The binder, a nanobody, covered a patch of loops and strands on a cupin type-2 domain-containing protein from Aurantimonadaceae. The loops offered glutamates, glycines and exposed backbone, while the strands presented aromatic and aliphatic side chains alongside polar ones. All structures and binding outcomes here were computed, not measured.

Target sequence: MKATLADLKSRLPLPATAEWPEGRFHVEALAHGTMSLQLFAPRGEDRRAPHSQDVLYIVISGRSGFLHEGERTEAKVGDALFVSAGETHRFEDVSDDFATWVIFWGPEGGEAESPNPSVFAAIDA

Starting nanobody: QVQLVETGGGLVQPGGSLKLSCAASGSNIVFPLMGWYRQAPGKQRELVATMNSDGGIKSEDSVKGRFTISRDNAKNTVYLQMNSLKPEDTAVYYCNANKERRFGPGYWGQGTQVTVSS

Computed backbone of the complex, before any changes:
């Protein structure tokens, strides 16, 4: 299964909803099991709440400030940014061309820091 | 629409206890993740503890052993029992819930002030 950046960009922004009155600047590219890959191209303020899954961002164009659990860094093309489930974060001061891949995976509340593979079923409890 | 209301904040002395509550209204679903966050003066809002719908808990290291998160899924309510309070726990405490596991705006309460001072 393949997703192309050009296809996904052409679909953004998606139509507005009650929760996203200015339109939706994210689109799912593909998914398997608990994993999903999305394109996120925020414009203006990033108002997303903390996620229930672990997330990895891979910046594919532009630049942004990145605030994560009280610390601000810069994000640019090629950077990878890991955020554990529930942690606060947002992109701010995004460039007009900013876009990132977003990968979610794992259980609600995130994975244990060093899981033994044989305990994945027990961690769900 | 979903609304979250925090209660239980106040002034306490060091070593004291408080129990925070956050009730969600406007939805009957069990939220995948509910959590407590805090914002100290001059700082950003930061995670304190979360609890998933199956009872899985994650807490910030500085509160482990002192704070206990719990949920009553029938009431859509999350609690934070805070024991052995310290001045550095002084903050506005917010609860958060999200109907979407991934790309949702989520819901925040208005916050409740906790002040720990002698």
């Amino acid at each position: 299964m393949k997703a192309t950046l050009a296809d996904l960009k052409s679909r953004l922004p998606l139509p507005a909803t009650a929760e996203w009155p200015e339109g939706r600047f994210h689109v799912e590219a593909l998914a398997h099991g608990t994993m999903s890959l999305q394109l996120f191209a925020p414009r203006g303020e990033d108002r997303r709440a903390p996620h229930s899954q672990d997330v990895l961002y891979i910046v594919i164009s532009g630049r942004s400030g990145f605030l994560h659990e009280g610390e601000r860094t810069e994000a640019k093309v090629g950077d990878a940014l890991f955020v554990s489930a529930g942690e606060t974060h947002r992109f701010e001061d995004v460039s007009d061309d900013f876009a990132t891949w977003v990968i979610f995976w794992g259980p609600e509340g995130g994975e244990a820091e060093s899981p033994n593979p044989s305990v994945f079923a027990a961690i769900d409890a | 629409q979903v609304q979250l209301v925090e209660t239980g904040g106040g002034l306490v002395q060091p070593g004291g206890s408080l129990k925070l509550s956050c009730a969600a209204s406007g939805s009957n679903i069990v939220f995948p993740l509910m959590g407590w966050y805090r914002q100290a003066p001059g700082k950003q809002r930061e995670l304190v503890a979360t609890m998933n719908s199956d009872g899985g808990i994650k807490s910030e290291d500085s509160v482990k052993g002192r704070f206990t998160i719990s949920r009553d899924n029938a009431k859509n309510t999350v609690y934070l029992q805070m024991n052995s309070l310290k001045p550095e726990d002084t903050a506005v405490y917010y609860c958060n819930a999200n109907k979407e596991r991934r790309f949702g705006p989520g819901y925040w309460g208005q916050g409740t002030q906790v002040t720990v001072s002698s």

Residues are numbered sequentially along each chain, not by an antibody scheme. At the start, the binder's framework lay against target Pro50, Glu69 and Gly86 to Thr88. Its first two binding loops, CDR1 and CDR2, met the loop around target Glu108, and CDR3 reached the strands. Each variant was made from, and compared with, the current lead, initially this starting design.

## Variant 1: Pro32Ser/Leu33Asn

Pro32Ser/Leu33Asn, in CDR1, was predicted to be very harmful. The proline had rested against target Glu108, and the leucine against target Ser52 and Gly109. The variant could not be placed reliably. Polar side chains may have spoiled this packing, but neither edit could be blamed individually.

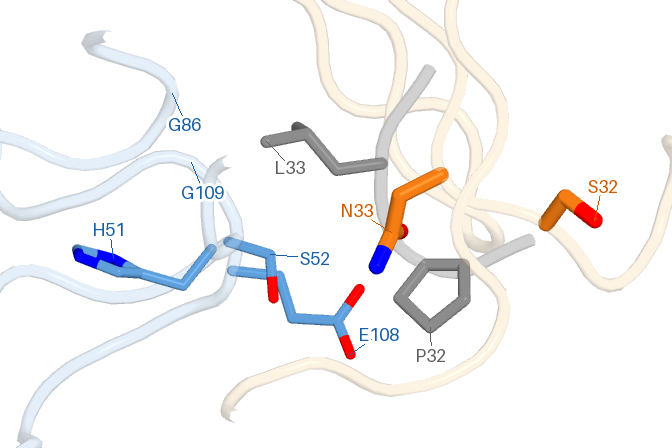
Pro32Ser/Leu33Asn near target Ser52, Glu108 and Gly109, with old side chains gray, new ones orange and target residues blue. Each close-up shows one of several predicted models, with close polar atoms joined by dashes; the description keeps to bonds found in a majority of the models.

## Variant 2: Pro32Val

Made alone, Pro32Val was predicted to do severe harm. Valine only grazed target Glu108, and binder Lys58 traded its hydrogen bond to target Ser84 for one to the backbone of target Gly109. Since valine is also nonpolar, proline's rigid ring probably mattered for shaping CDR1.

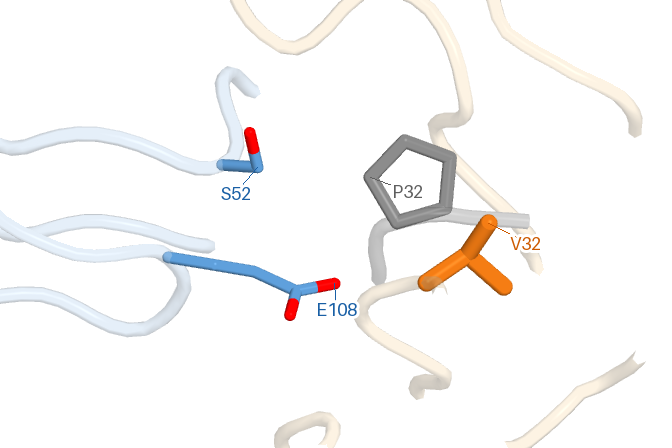
Pro32Val beside target Ser52 and Glu108.

## Variant 3: Asn52His/Arg102Ile

The prediction for Asn52His/Arg102Ile was strongly harmful. In CDR2, Asn52 had hydrogen-bonded to the backbone of target Glu108. In CDR3, Arg102 had formed a salt bridge with target Glu28 and hydrogen bonds to target Thr34, Ser36 and Gln53. An isoleucine side chain can make none of these, but with two edits and no dependable pose, the cause stayed open.

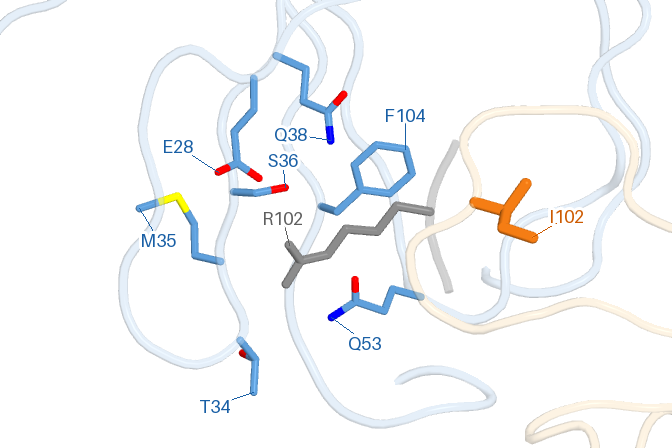
Arg102Ile, laid onto the earlier design's pose, near target Glu28, Thr34, Ser36 and Gln53.

## Variant 4: Arg102Gly/Gly104Ile

Arg102Gly/Gly104Ile was predicted to be helpful and became the current lead. Gly102 gave up the arginine's polar contacts, while Ile104 lost a backbone hydrogen bond to target Ala49 and found no stable partner, so the edited residues' contacts did not explain the gain. Nearby, binder Asn98 and Glu100 gained contacts with target Ser52, and binder Arg101 with target Gln53. CDR3 may have settled differently, through either edit or both.

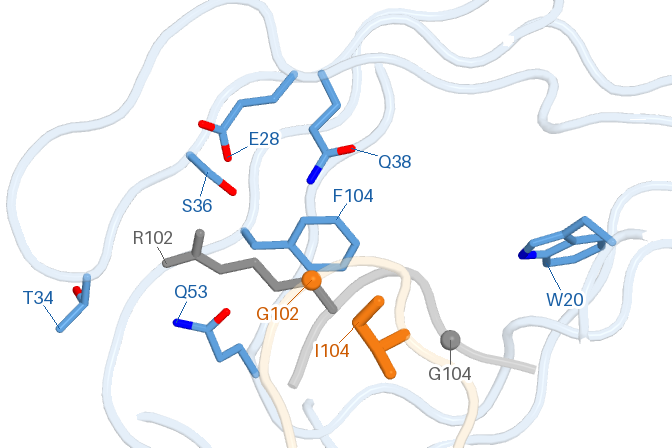
Arg102Gly/Gly104Ile with target Trp20, Glu28, Gln53 and Phe104.

## Variant 5: Phe103Trp

Phe103Trp was predicted to be harmful. This CDR3 phenylalanine had sat in a pocket formed by target His26, Gln38, Phe40, Arg48, His51, Val102 and Phe104. Tryptophan lost touch with target Arg48, His51 and Val102, suggesting that its larger ring system could not seat as fully.

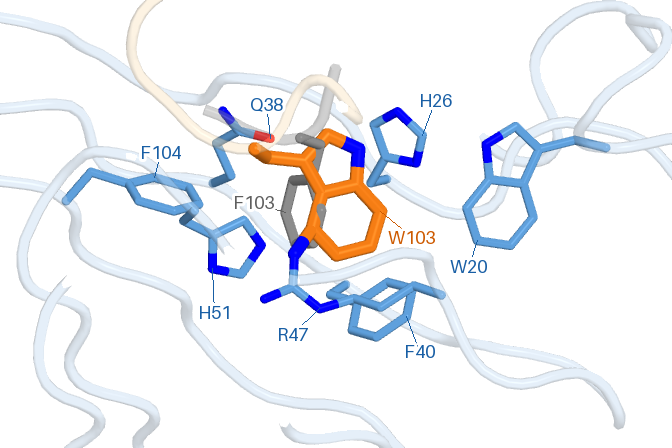
Phe103Trp among target His26, Gln38, Phe40 and Phe104.

## Variant 6: Leu33Ile/Asn96Ser

Great harm was predicted for Leu33Ile/Asn96Ser. Ile33 still met target Ser52 but no longer target Glu108 or Gly109, and Ser96, at the base of CDR3, lost a faint contact with target Pro50. Isoleucine branches closer to the backbone than leucine and may have fitted poorly, though the serine could also have contributed.

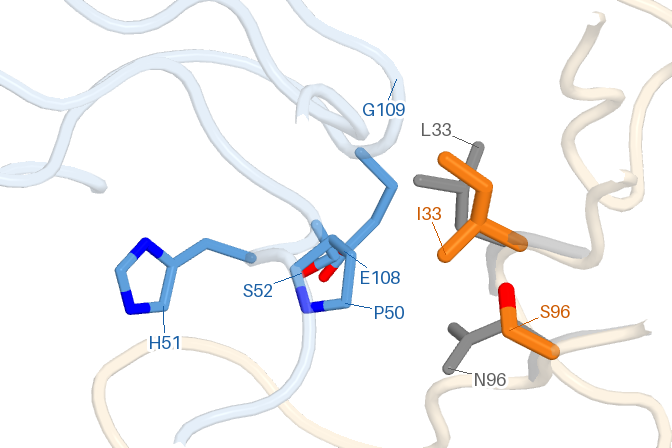
Leu33Ile/Asn96Ser near target Pro50, Ser52, Glu108 and Gly109.

## Variant 7: Leu33Ile/Phe103Asp

Leu33Ile/Phe103Asp was predicted to be very harmful, and no trustworthy bound structure emerged. Burying a carboxylate between target Phe40 and Phe104 would probably be costly, because it must shed water. However, Leu33Ile had already appeared in a poor variant, so the aspartate was not necessarily the sole cause.

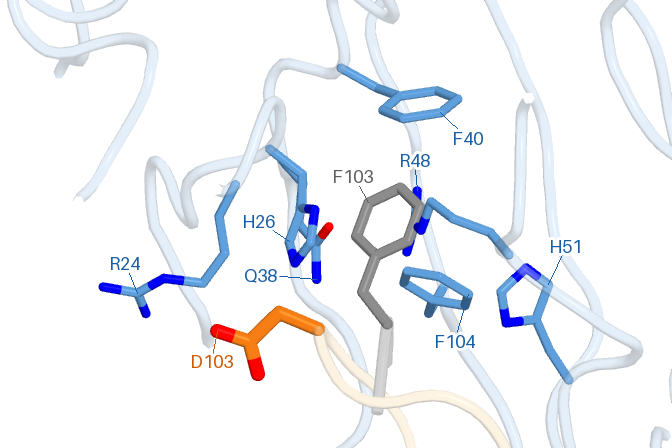
Phe103Asp with target His26, Phe40, His51 and Phe104.

## Variant 8: Arg101Tyr

The CDR3 edit Arg101Tyr came out as highly harmful in the prediction. Arginine had lain against target Thr34, Gln53 and Glu108, forming a salt bridge with the last. Tyrosine still touched target Gln53 and Glu108, but its neutral ring could not pair with the glutamate's charge, a likely reason for the loss.

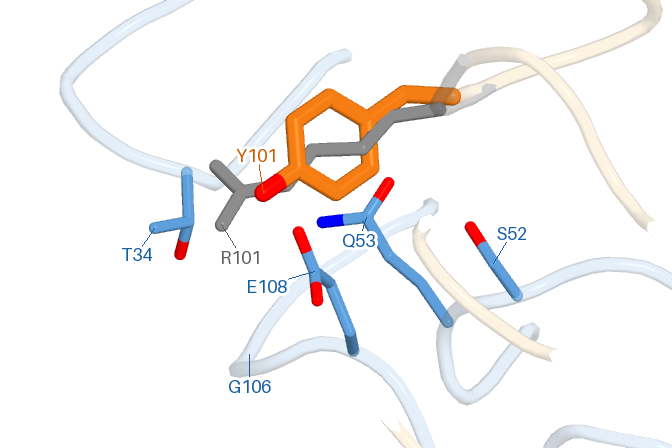
Arg101Tyr beside target Thr34, Gln53 and Glu108.

## Variant 9: Pro32Leu/Phe103Leu

Pro32Leu/Phe103Leu was predicted to be severely harmful. It removed both the proline next to target Glu108 and the aromatic ring in the pocket, and the binder's position became uncertain. Hydrophobic character alone was apparently not enough at one or both sites.

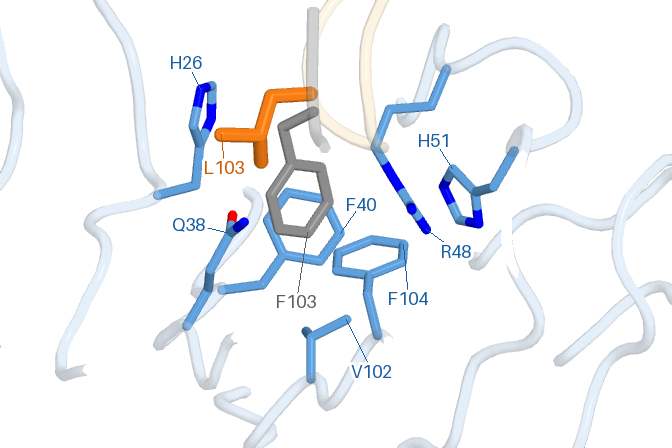
Phe103Leu among target His26, Phe40, Val102 and Phe104.

## Variant 10: Asn98Val/Phe103Asn

Together, Asn98Val/Phe103Asn were predicted to be harmful. Val98 kept its contact with target Ser52. Asn103 hydrogen-bonded to target Gln38 and, through its backbone, target Trp20, but abandoned most of the pocket. Binder Arg101 also lost its salt bridge. The new hydrogen bonds seemed insufficient compensation.

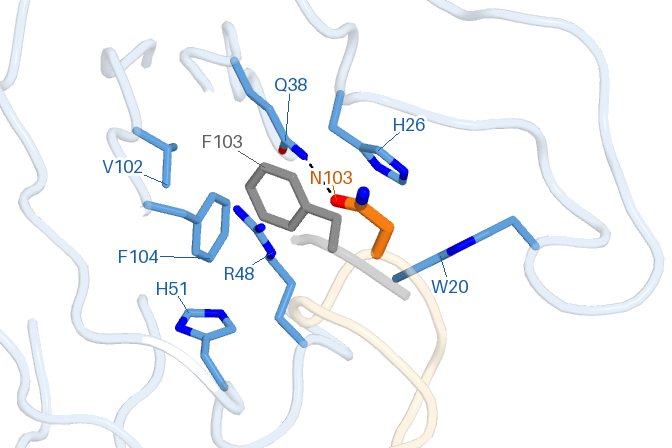
Phe103Asn near target Trp20, His26 and Gln38.

## Variant 11: Asn98Ile

Asn98Ile, in CDR3, was predicted to be helpful and was carried forward. Asparagine had packed only against target Ser52, whereas isoleucine spanned target Pro50, His51 and Ser52. Its nonpolar side chain probably covered this stretch of loop better, especially the proline ring.

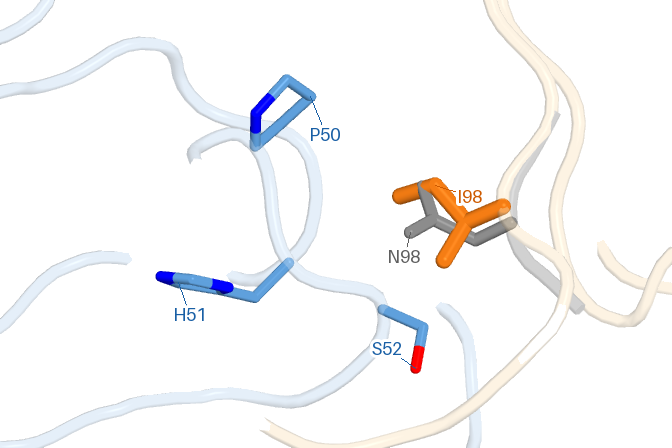
Asn98Ile alongside target Pro50, His51 and Ser52.

## Variant 12: Gly56Arg/Glu100Gly

The prediction for Gly56Arg/Glu100Gly was helpful, and both edits joined the current lead. In CDR2, Arg56 hydrogen-bonded to the backbone of target Gly110, where glycine had made no lasting contact. In CDR3, the backbones of Gly100 and Gly102 gained hydrogen bonds to target Ser52 and Gln53, respectively. Both edits also made the binder more positive, which may have suited these acidic loops, but their shares could not be separated.

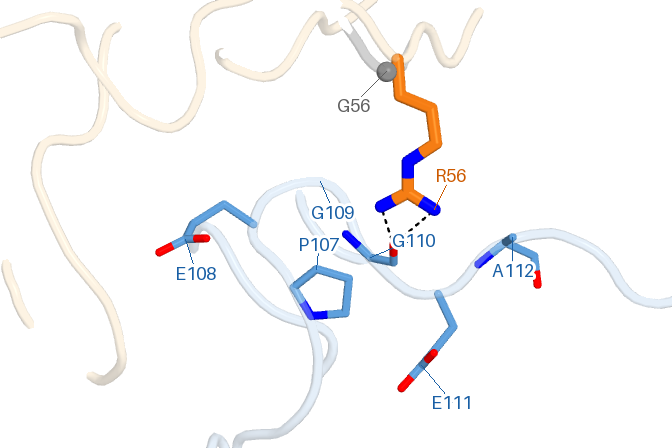
Gly56Arg near target Glu108, Gly110 and Glu111.

## Variant 13: Gly102Arg

Restoring arginine with Gly102Arg was predicted to be harmless but no improvement, so the current lead kept glycine. The salt bridge to target Glu28 returned, and the backbone hydrogen bonds to target His51 and Gln53 remained. The cost of desolvating and ordering a long side chain may have cancelled the added contacts.

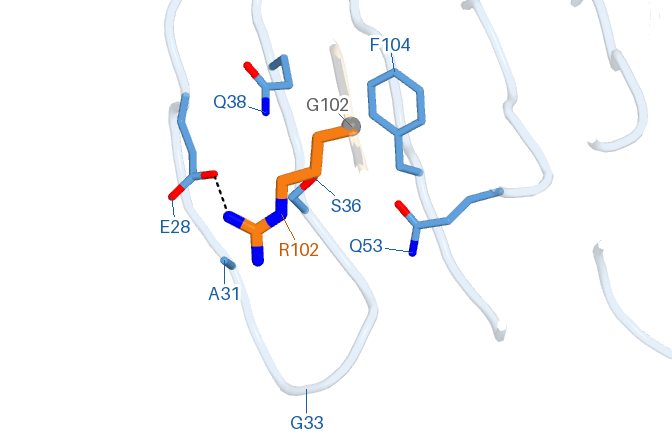
Gly102Arg with target Glu28, Ser36, Gln53 and Phe104.

## Variant 14: Gly100Asn/Gly102Ser

Gly100Asn/Gly102Ser was predicted to be harmful. Asn100 lost the backbone hydrogen bond to target Ser52. Ser102 gained a hydrogen bond to target Gln38 but lost the one to target Gln53. Either side chain may have disturbed the close fit of the CDR3 backbone, although position 102 had just tolerated arginine.

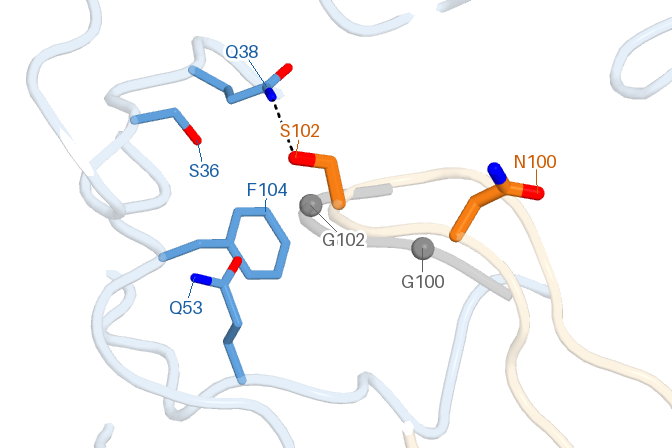
Gly100Asn/Gly102Ser near target Gln38, Gln53 and Phe104.

## Variant 15: Asn52Arg

In CDR2, Asn52Arg had a harmful predicted effect. Arginine kept the hydrogen bond to the backbone of target Glu108 and added packing against target Glu108 and Gly109. These contacts did not explain the result, a reminder that positive charge near an acidic loop need not help.

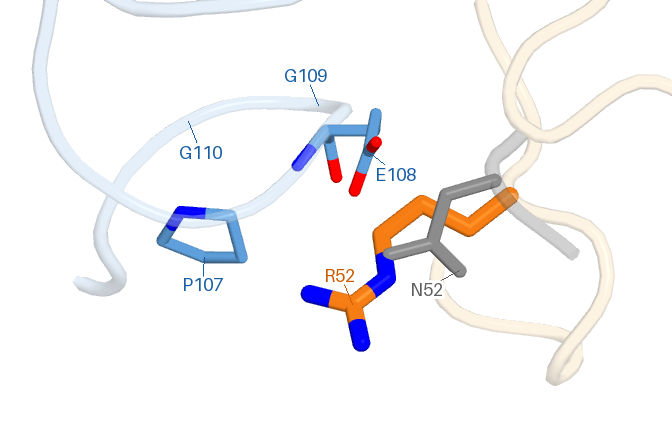
Asn52Arg beside target Glu108 and Gly109.

## Variant 16: Ile98Leu/Pro105Asp

The CDR3 pair Ile98Leu/Pro105Asp was predicted to be harmful. Leu98 touched the same target residues as isoleucine, and Asp105 stayed against target Glu19, while binder Gly102 lost its bond to target Gln53. Placing an acid beside a glutamate, losing proline's stiffness or reshaping position 98 could each have contributed.

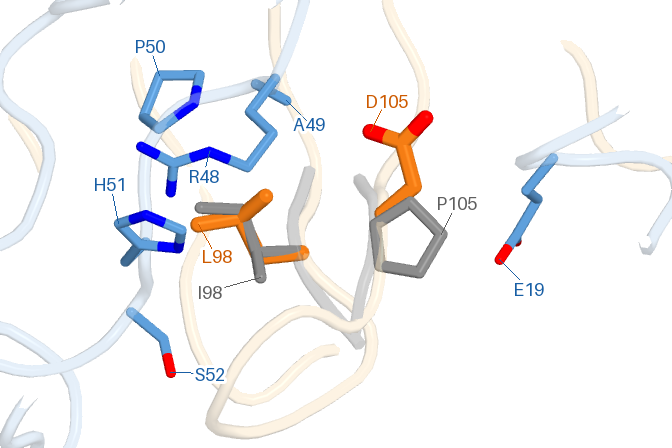
Ile98Leu/Pro105Asp with target Glu19, Pro50, His51 and Ser52.

## Variant 17: Ile98Tyr/Phe103Gln

Ile98Tyr/Phe103Gln was predicted to do great harm. Tyr98 kept the loop contacts and added a hydrogen bond to the backbone of target Pro50. Gln103 hydrogen-bonded to target Gln38 but lost target Phe40, His51 and Val102. An underfilled pocket was a plausible cause, though tyrosine's bulk was never tested alone.

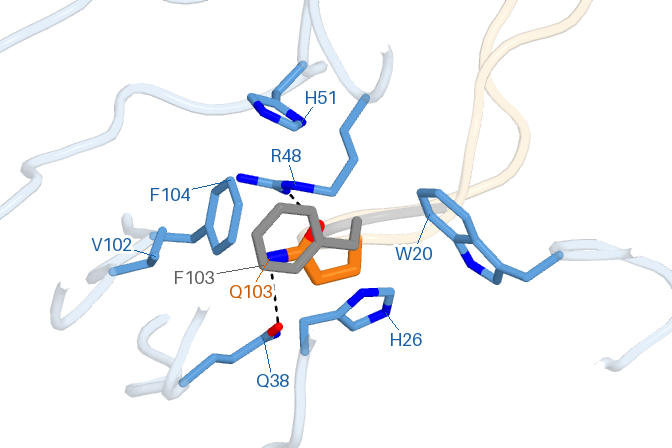
Phe103Gln among target His26, Gln38, Val102 and Phe104.

## Variant 18: Arg56His

Arg56His was predicted to be harmless, leaving binding about unchanged, and the current lead kept arginine. Histidine lost the hydrogen bond to target Gly110 and merely brushed that residue and target Gly109. The bond therefore seemed to matter little, hinting that Glu100Gly had contributed to the gain in variant 12.

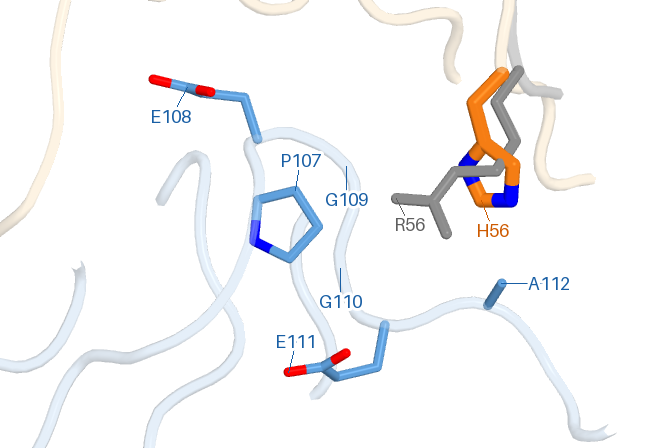
Arg56His near target Gly109 and Gly110.

## The final design

The best design was variant 12, carrying Gly56Arg/Asn98Ile/Glu100Gly/Arg102Gly/Gly104Ile. It was predicted to bind far better than the starting nanobody, with a confidently modelled interface.

Final sequence: QVQLVETGGGLVQPGGSLKLSCAASGSNIVFPLMGWYRQAPGKQRELVATMNSDGRIKSEDSVKGRFTISRDNAKNTVYLQMNSLKPEDTAVYYCNAIKGRGFIPGYWGQGTQVTVSS

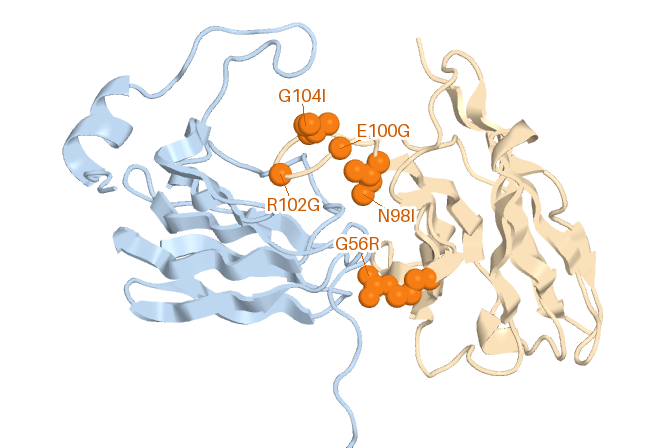
The whole final complex, with the target pale blue, the binder pale orange and side chains that differ from the start as orange spheres.

## What this target wants

The predictions favored phenylalanine at binder position 103, in the pocket lined by target His26, Phe40, Val102 and Phe104. Every variant replacing it fared worse, although only tryptophan was tested alone. They also favored arginine at binder position 101, paired with target Glu108, and isoleucine at 98, spread across target Pro50 to Ser52.

Along target His51 to Gln53, the preferred designs used backbone hydrogen bonds, with glycine at binder position 100 and either glycine or arginine at 102. Elsewhere in the binder, the predictions favored keeping Pro32 and Asn52 and, on the weaker evidence of paired edits, Leu33 and Pro105. Position 56 accepted arginine or histidine, while Ile104 was never assessed alone. The framework contacts, including binder Tyr37, Leu47 and Trp108, persisted but were not tested by any edit.

The predictions argued against polar or oversized residues in the pocket, reshaping CDR1, and removing the charge at binder position 101. They also gave no reason to chase added contacts for their own sake, since several variants gained hydrogen bonds or a salt bridge without improving.